# Redesigning an antibody Fv against Clostridium HxlR

The Fv covered a helical face of the putative HTH-type transcriptional activator HxlR from Clostridium, along with the neighbouring strands and their connecting loop. This surface mixed charged side chains with small hydrophobic patches. The structures and binding effects described here, however plausible, were computed and never measured.

Target: MKKREIKYPIELVVSLLCDKWKFIILCKLRKGTKRFGELQNEIGNISAKVLTAQLKELERNGFIKREVYSEEVPIKVEYSLTELGQSLYPIMESMFDWGMKNKDKFTEEYNIIIDENLKFSK

Starting Fv: VH: QVQLVQSGAELKKPGASVKLSCKASGYSLTDDIISWVKQATGQGLEWIGEIIPNSGFTYYNEKFKGRATLTADKSTSTAYMELRSLRSEDSAVYFCARWGFLGWFDIWGTGTTVTVSS VL: DIQMTQSPSSLSASVGDRVTITCKASDHPKALVAWYQQKPGQAPRLLISGTRHLETGVPSRFSGSGTGKDYTLTISSLQPEDFATYYCQQAFSSVETFGGGTKVEIK

Modelled complex:
């Protein structure tokens, strides 16, 4: 077995986070702890299987943590950001700002509908 | 019917490698989390690791790190496990299994027997 | 890692008997415990998830319970098709771990 070689630091970020859903999930968790169903409903258009796999990868890489409330029936599981996950905010905020600034340059390829509940200030 | 179909039995010599396959039938495993589990003859179950075929992300039990390699081919809905530098202790049935929400395995593959003998 | 110590390793019972199998976790698995049945030459079959949730198609004579580190699978009235090996599994820690198994044999 052989570790992936990273020559450029940005390759690390791309390898860990370059996915359709990961930044969206991290944005939703910025507002606080969420249950699986809350995340799925708030993101929209994500299947339970896809969300499960995304959360597993984020957890394994240390960006989110899973809290289990075993006294609940059924068992309740919640997700929240770790300190490492929270450290991504300046990066995500910059990406958000760039997207908002430049969105009108890409309307031929994309139907851009902004989720008004996303905020990166604070 | 949703199934995980595994490759046939393997007879190997010590020091060789083996690559086992696990193919989804009746669905695509691209969005699944697939684990591999070892069961030596007359023994219990031991988790080897997992792969998320969509991203290629893998995570290994430390005991198997460095000898086991998990891969997947999304286009054929097939997960693979390669085990290198085989020893007699690697003689076992190897299962693939789908990781369900909260961590249990709801679909198990048919199992592949690997026999390592000189 | 959380180790699961399963007991007994084997038992003999008659049809109609009540059978109890236990698993003790080395640390709290937060009720993320499952139980599997395995017959010779077959893959394991999920019976119970989340300590007590009976999986679809599993007979109601199977039940699970547990709190803290102690978990139990019960077969209220053993049937001929229940002679098999049973495994517990914890799903809380980063490495999935199984109990050593309990072989249920006909007396």
């Amino acid at each position: 077995m052989k570790k992936r070689e990273i020559k450029y630091p940005i390759e690390l970020v791309v390898s860990l986070l370059c996915d359709k859903w990961k930044f969206i999930i991290l944005c939703k968790l910025r507002k606080g702890t969420k249950r699986f169903g809350e995340l799925q409903n708030e993101i929209g258009n994500i299947s339970a299987k896809v969300l499960t796999a995304q959360l597993k990868e984020l957890e394994r890489n240390g960006f989110i943590k899973r809290e289990v409330y075993s006294e609940e029936v059924p068992i309740k599981v919640e997700y929240s950001l770790t300190e490492l996950g929270q450290s991504l905010y300046p990066i995500m905020e910059s990406m958000f700002d760039w997207g908002m600034k430049n969105k009108d340059k890409f309307t031929e390829e994309y139907n851009i509908i902004i989720d008004e509940n996303l905020k990166f200030s604070k | 019917q949703v199934q995980l179909v595994q490759s046939g039995a393997e007879l190997k010599k010590p020091g060789a490698s083996v690559k086992l396959s696990c193919k989804a039938s009746g669905y695509s495993l691209t969005d699944d989390i697939i684990s591999w589990v070892k069961q030596a003859t007359g023994q219990g179950l031991e988790w080897i690791g997992e792969i998320i075929p969509n991203s290629g992300f893998t995570y290994y039990n430390e005991k198997f790190k460095g000898r086991a390699t998990l891969t997947a081919d999304k286009s054929t809905s097939t997960a693979y496990m390669e085990l290198r530098s085989l020893r007699s202790e690697d003689s076992a049935v190897y299962f693939c299994a789908r990781w369900g929400f909260l961590g249990w395995f709801d679909i198990w593959g048919t199992g592949t027997t690997v026999t390592v003998s000189s | 890692d959380i180790q699961m110590t399963q007991s007994p390793s084997s038992l003999s019972a008659s049809v109609g008997d009540r059978v109890t199998i236990t698993c003790k976790a080395s640390d709290h698995p937060k009720a993320l415990v499952a139980w599997y049945q395995q017959k010779p030459g077959q893959a394991p079959r999920l019976l119970i998830s989340g300590t007590r949730h009976l999986e679809t198609g599993v007979p109601s004579r199977f039940s699970g319970s547990g709190t803290g580190k102690d978990y139990t699978l019960t077969i209220s009235s053993l049937q001929p098709e229940d002679f098999a090996t049973y495994y517990c599994q914890q799903a809380f820690s980063s490495v999935e771990t199984f109990g050593g198994g309990t072989k249920v044999e006909i007396k």

H: and L: mark the binder's heavy and light chains, each numbered sequentially, and unprefixed residues belong to HxlR. Each design was built on and compared with the baseline, meaning the best design up to that point.

## CDR-H3 and its neighbours

Design 1 was H:L102Y/L:E96Y. The leucine had rested on V77, and the glutamate had formed a salt bridge with K56. The pair was predicted to be favorable for binding and became the baseline. H:Y102 reached I75 as well as V77, while L:Y96 hydrogen-bonded to K56. Broader packing may have helped, and a neutral polar partner for the lysine seemed acceptable here.

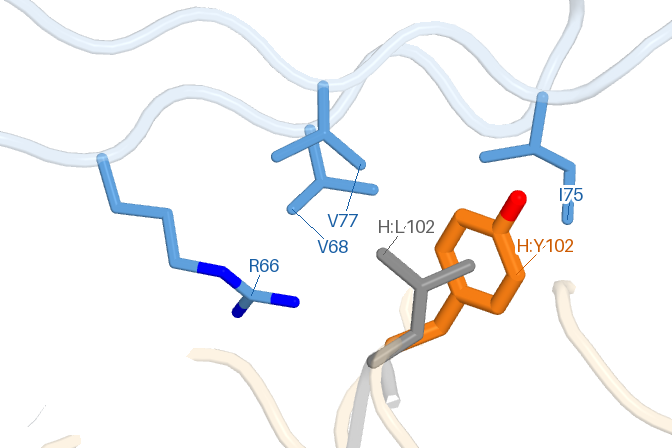
H:L102Y beside target R66, V68, I75 and V77, with the old side chain gray, the new one orange and target residues blue. Here and below, any dashes link polar atoms that lie close in one sampled model; the text counts only contacts that most of the models share.

Design 2 was H:W99E/H:F101L/H:Y102L. The tryptophan had touched T52, K56 and R66, and the tyrosine I75 and V77. The phenylalanine had contacted F36, T52 and V77, with a backbone hydrogen bond to R66. Given these mutations, the Fv was predicted to bind better, and they were carried forward. H:E99 formed a salt bridge with K56, which H:E50 stopped doing. H:L101 kept F36 and T52, and the restored H:L102 kept V77. Charge pairing perhaps outweighed the lost aromatic packing.

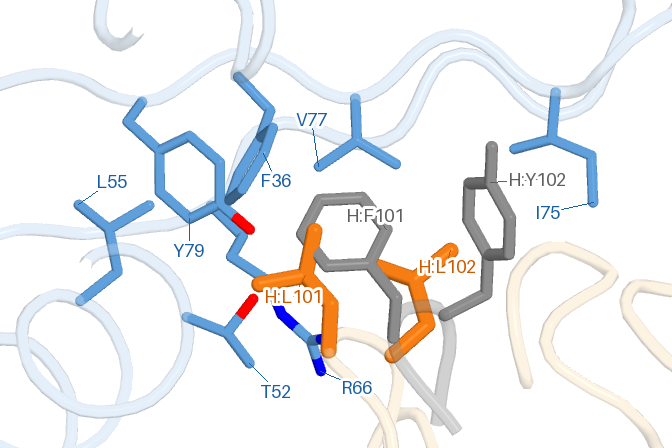
H:F101L/H:Y102L among target F36, T52, R66, I75 and V77.

Design 3, H:D31F/H:L101F/H:L102V, replaced an aspartate lying against K49 and V50, along with both of those leucines. The modelled interaction suffered badly, so the baseline stood. H:F31 touched the same residues, H:F101 exchanged T52 for V77, and H:V102 traded its V77 packing for a backbone hydrogen bond to R66. H:I33 also lost T52 and A53, suggesting a shifted fit against the helix.

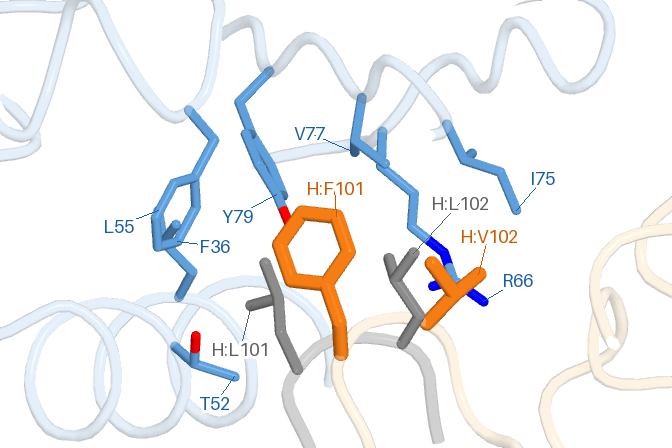
H:L101F/H:L102V with target F36, T52, R66 and V77.

Design 4 was H:Y59M/H:L101W/L:S94Q. H:Y59 had packed against R60, the L:S94 backbone had hydrogen-bonded to it, and H:L101 had covered F36 and T52. This set was expected to lower affinity and was dropped. H:W101 added V77 and a hydrogen bond to Y79, and L:Q94 added packing on R60. However, H:M59 only grazed R60, and L:A91 lost its backbone bond to R66. Those losses may have outweighed the gains.

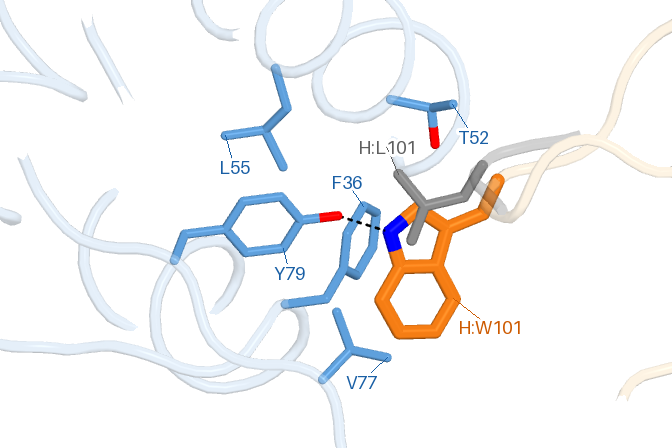
H:L101W near target F36, T52, V77 and Y79.

## The basic residues along the helix

Design 5 was L:G50M/L:Y96K. The glycine had hardly reached I75, while the tyrosine had hydrogen-bonded to K56 and R60. Here, predicted binding got much worse, and neither mutation was kept. L:M50 did settle against I75, but L:K96 put a positive charge beside K56 and R60, making repulsion the likely cause.

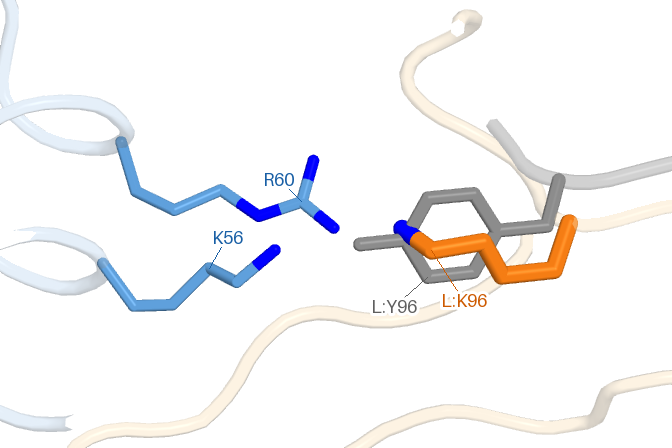
L:Y96K next to target K56 and R60.

Design 6 was H:E50Q/L:K30F. The glutamate had touched K56 and formed a salt bridge with R60, and the lysine had lain against V68. The pair was computed to be unfavorable for binding, leaving the baseline unchanged. H:Q50 offered R60 a neutral hydrogen bond, and L:F30 found nothing beyond V68. Giving up the charge pair was the plausible cost.

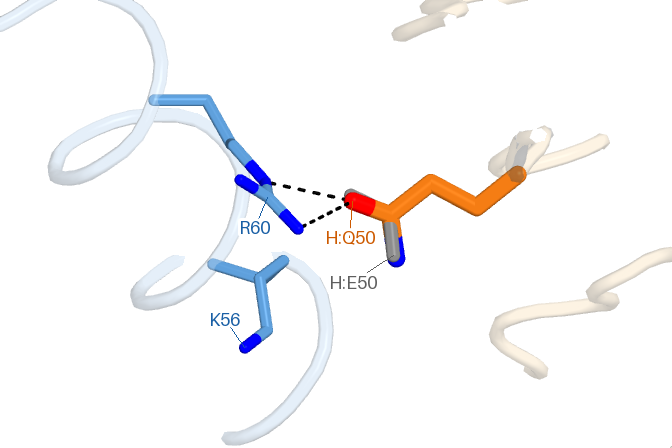
H:E50Q facing target K56 and R60.

Design 7 was H:D32Q/H:E99D/L:F92L. The acids had paired with K49 and K56 respectively, and the phenylalanine had covered V68. With these changes, the Fv was predicted to bind worse, so they were discarded. H:D99 preserved its salt bridge, but H:Q32 scarcely met K49 and L:L92 only brushed R66 and V68. The lost charge pair and thinner packing looked like the main suspects.

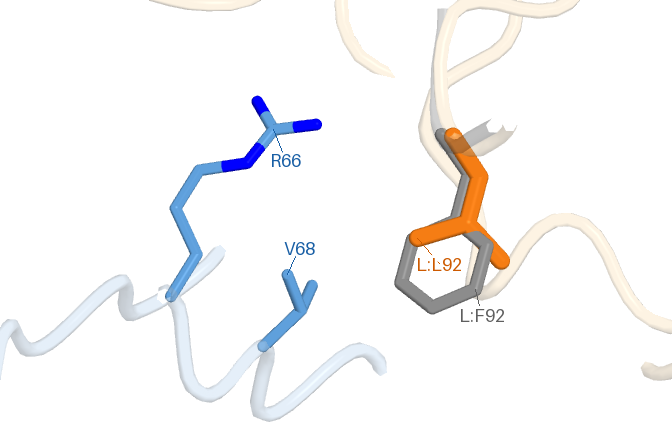
L:F92L beside target R66 and V68.

## CDR-H2 and CDR-L3

Design 8 was H:I52Y/L:F92Y/L:S94P. H:I52 had contacted A53, K56 and E57, L:F92 had sat on V68, and L:S94 had bonded to R60 through its backbone. The predicted interaction benefited, making this the new baseline. H:Y52 and L:P94 retained their predecessors' contacts, L:Y92 added a backbone hydrogen bond to R66, and H:F57 gained N61. A broader ring against the helix or a proline-stiffened loop could have helped, though no mutation was tested alone.

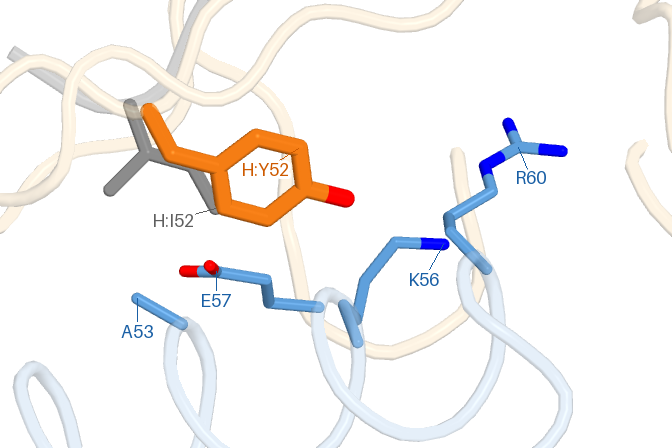
H:I52Y against target A53, K56, E57 and R60.

Design 9 was H:S28D/H:Y59H/L:Y92G. H:S28 had only skimmed K49, H:Y59 had leaned on R60, and L:Y92 had engaged R66 and V68. The combination was expected to reduce affinity and was set aside. H:D28 gained a backbone hydrogen bond to K49 and H:H59 stayed on R60, but L:G92 made no lasting contact. Uncovering the strand probably cost more than the new bond returned.

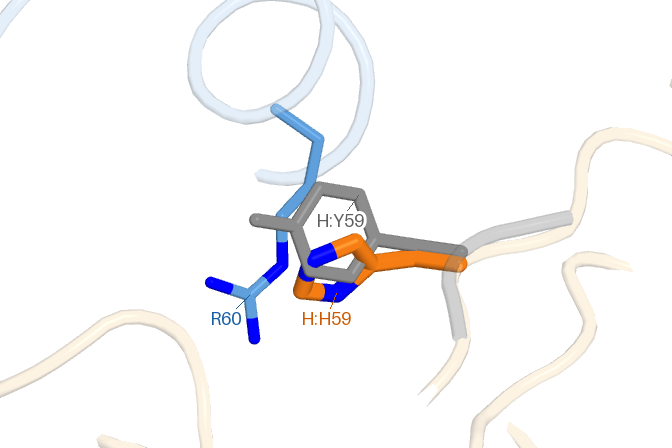
H:Y59H alongside target R60.

Design 10 was H:F57W/L:Y92D/L:Y96K. H:F57 had spanned E57, R60 and N61, L:Y92 had held R66 and V68, and L:Y96 had bonded to K56 and R60. Modelled binding got far worse, and the baseline stayed. H:W57 reached L16 and hydrogen-bonded to E57 but left R60. L:D92 lost V68 and hardly met R66, while L:K96 again sat near R60. Repulsion and lost packing probably both contributed.

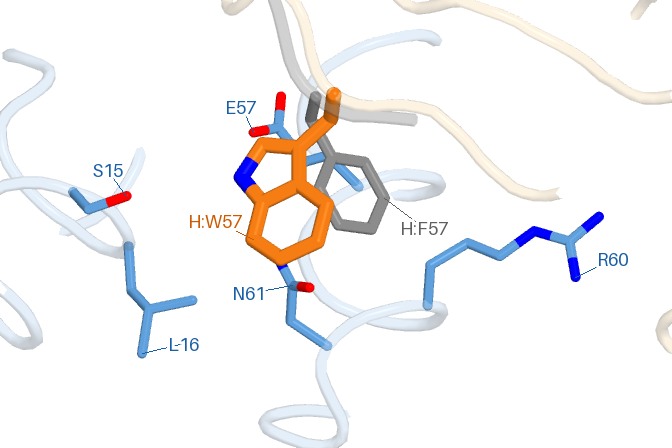
H:F57W among target L16, E57, R60 and N61.

Design 11 was H:I33Y/H:E50Q/H:Y59E. The isoleucine had packed against A53 and K56, while the glutamate had paired with R60 and the tyrosine had lain against it. The set was predicted to be highly unfavorable and was not kept. No reliable binding pose emerged, so there were no contacts to explain the result.

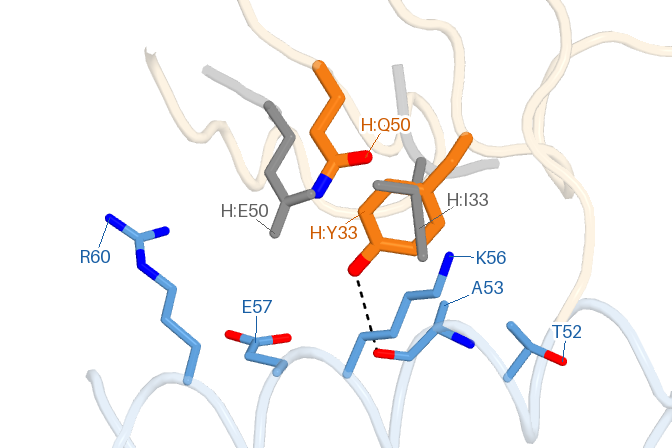
H:I33Y/H:E50Q with target T52, A53, K56, E57 and R60.

## The centre and rim of the site

Design 12 was H:E99Y/L:K30H. The glutamate had packed and paired with K56, and the lysine had touched V68. Given this pair, the Fv was predicted to bind far worse, so the baseline held. Both replacements kept their packing partners, but H:E50 took over the K56 salt bridge. H:L101 lost T52, and L:A91 lost its bond to R66. As with the original tryptophan, a bulky ring seemed to suit this spot less well than glutamate.

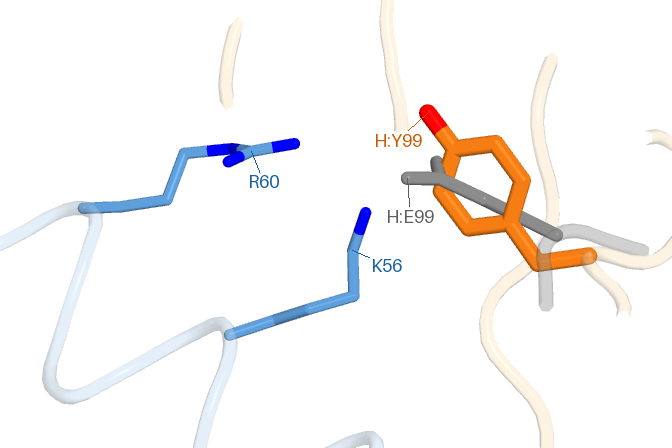
H:E99Y beside target K56 and R60.

Design 13 was H:Y52L/H:L101I/L:P94A. H:Y52 had covered A53, K56 and E57, H:L101 had touched F36 and T52, and L:P94 had made the backbone bond to R60. The computed interaction suffered, and the mutations were dropped. L:A94 kept that bond, but H:L52 lost K56 and H:I101 lost F36. Isoleucine branches nearer the backbone than leucine, which may have spoiled its fit.

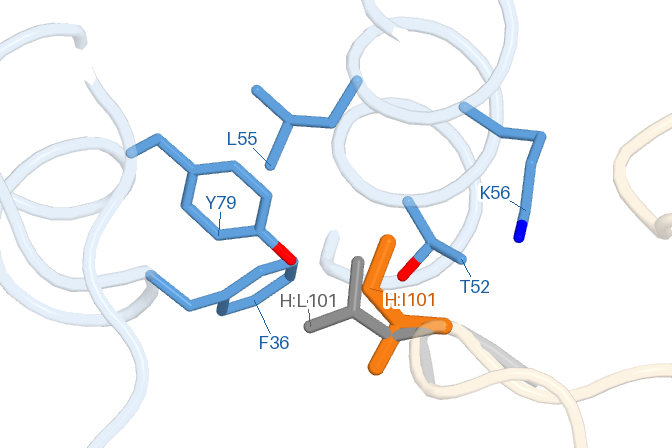
H:L101I near target F36, T52 and K56.

Design 14 was H:D31T/H:N54M/L:L32G. H:D31 had contacted K49 and V50, H:N54 had grazed D19 and Q54, and L:L32 had covered V68 and I75. These mutations were expected to lower affinity and were left behind. H:T31 and H:M54 both packed on V50, while L:G32 merely brushed S70. L:K30 also lost V68 and H:L102 lost V77, so the hydrophobic contact along the strands probably loosened.

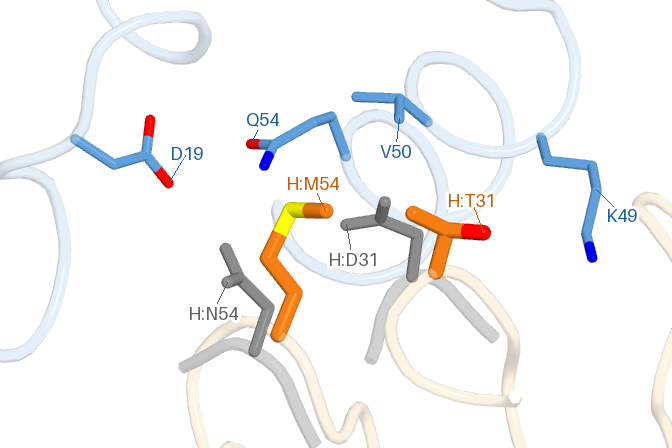
H:D31T/H:N54M with target D19, K49, V50 and Q54.

## What the HxlR surface asked of a binder

Design 8 was the best overall, with a confidently modelled interface and far better predicted binding than the start. It carried H:I52Y/H:W99E/H:F101L/L:F92Y/L:S94P/L:E96Y.

Final Fv: VH: QVQLVQSGAELKKPGASVKLSCKASGYSLTDDIISWVKQATGQGLEWIGEIYPNSGFTYYNEKFKGRATLTADKSTSTAYMELRSLRSEDSAVYFCAREGLLGWFDIWGTGTTVTVSS VL: DIQMTQSPSSLSASVGDRVTITCKASDHPKALVAWYQQKPGQAPRLLISGTRHLETGVPSRFSGSGTGKDYTLTISSLQPEDFATYYCQQAYSPVYTFGGGTKVEIK

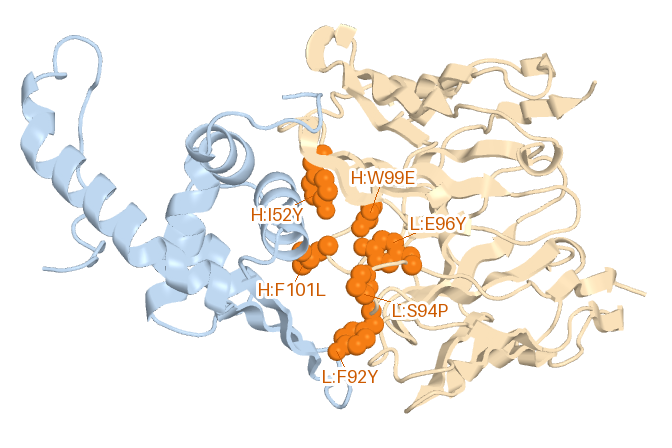
The final complex, with HxlR pale blue, the Fv pale orange and side chains differing from the start as orange spheres.

Because mutations came in groups, the preferences at single positions remained inferences. The predictions favored acids facing the helix's positive charges: H:D32 for K49, H:E99 for K56 and H:E50 for R60. Around these they favored aromatic rings at H:Y52, H:F57 and H:Y59, with L:Y96 hydrogen-bonding to K56 and R60. On the hydrophobic patches they favored H:L101 against F36 and T52, H:L102 against V77, and L:L32 and L:Y92 over V68. Backbone hydrogen bonds from CDR-L3 to R60 and R66 completed the site.

The predictions argued against lysine at L:96, neutralizing those acids, bulky rings at H:99 or H:101, and shrinking the side chains at L:32 or L:92.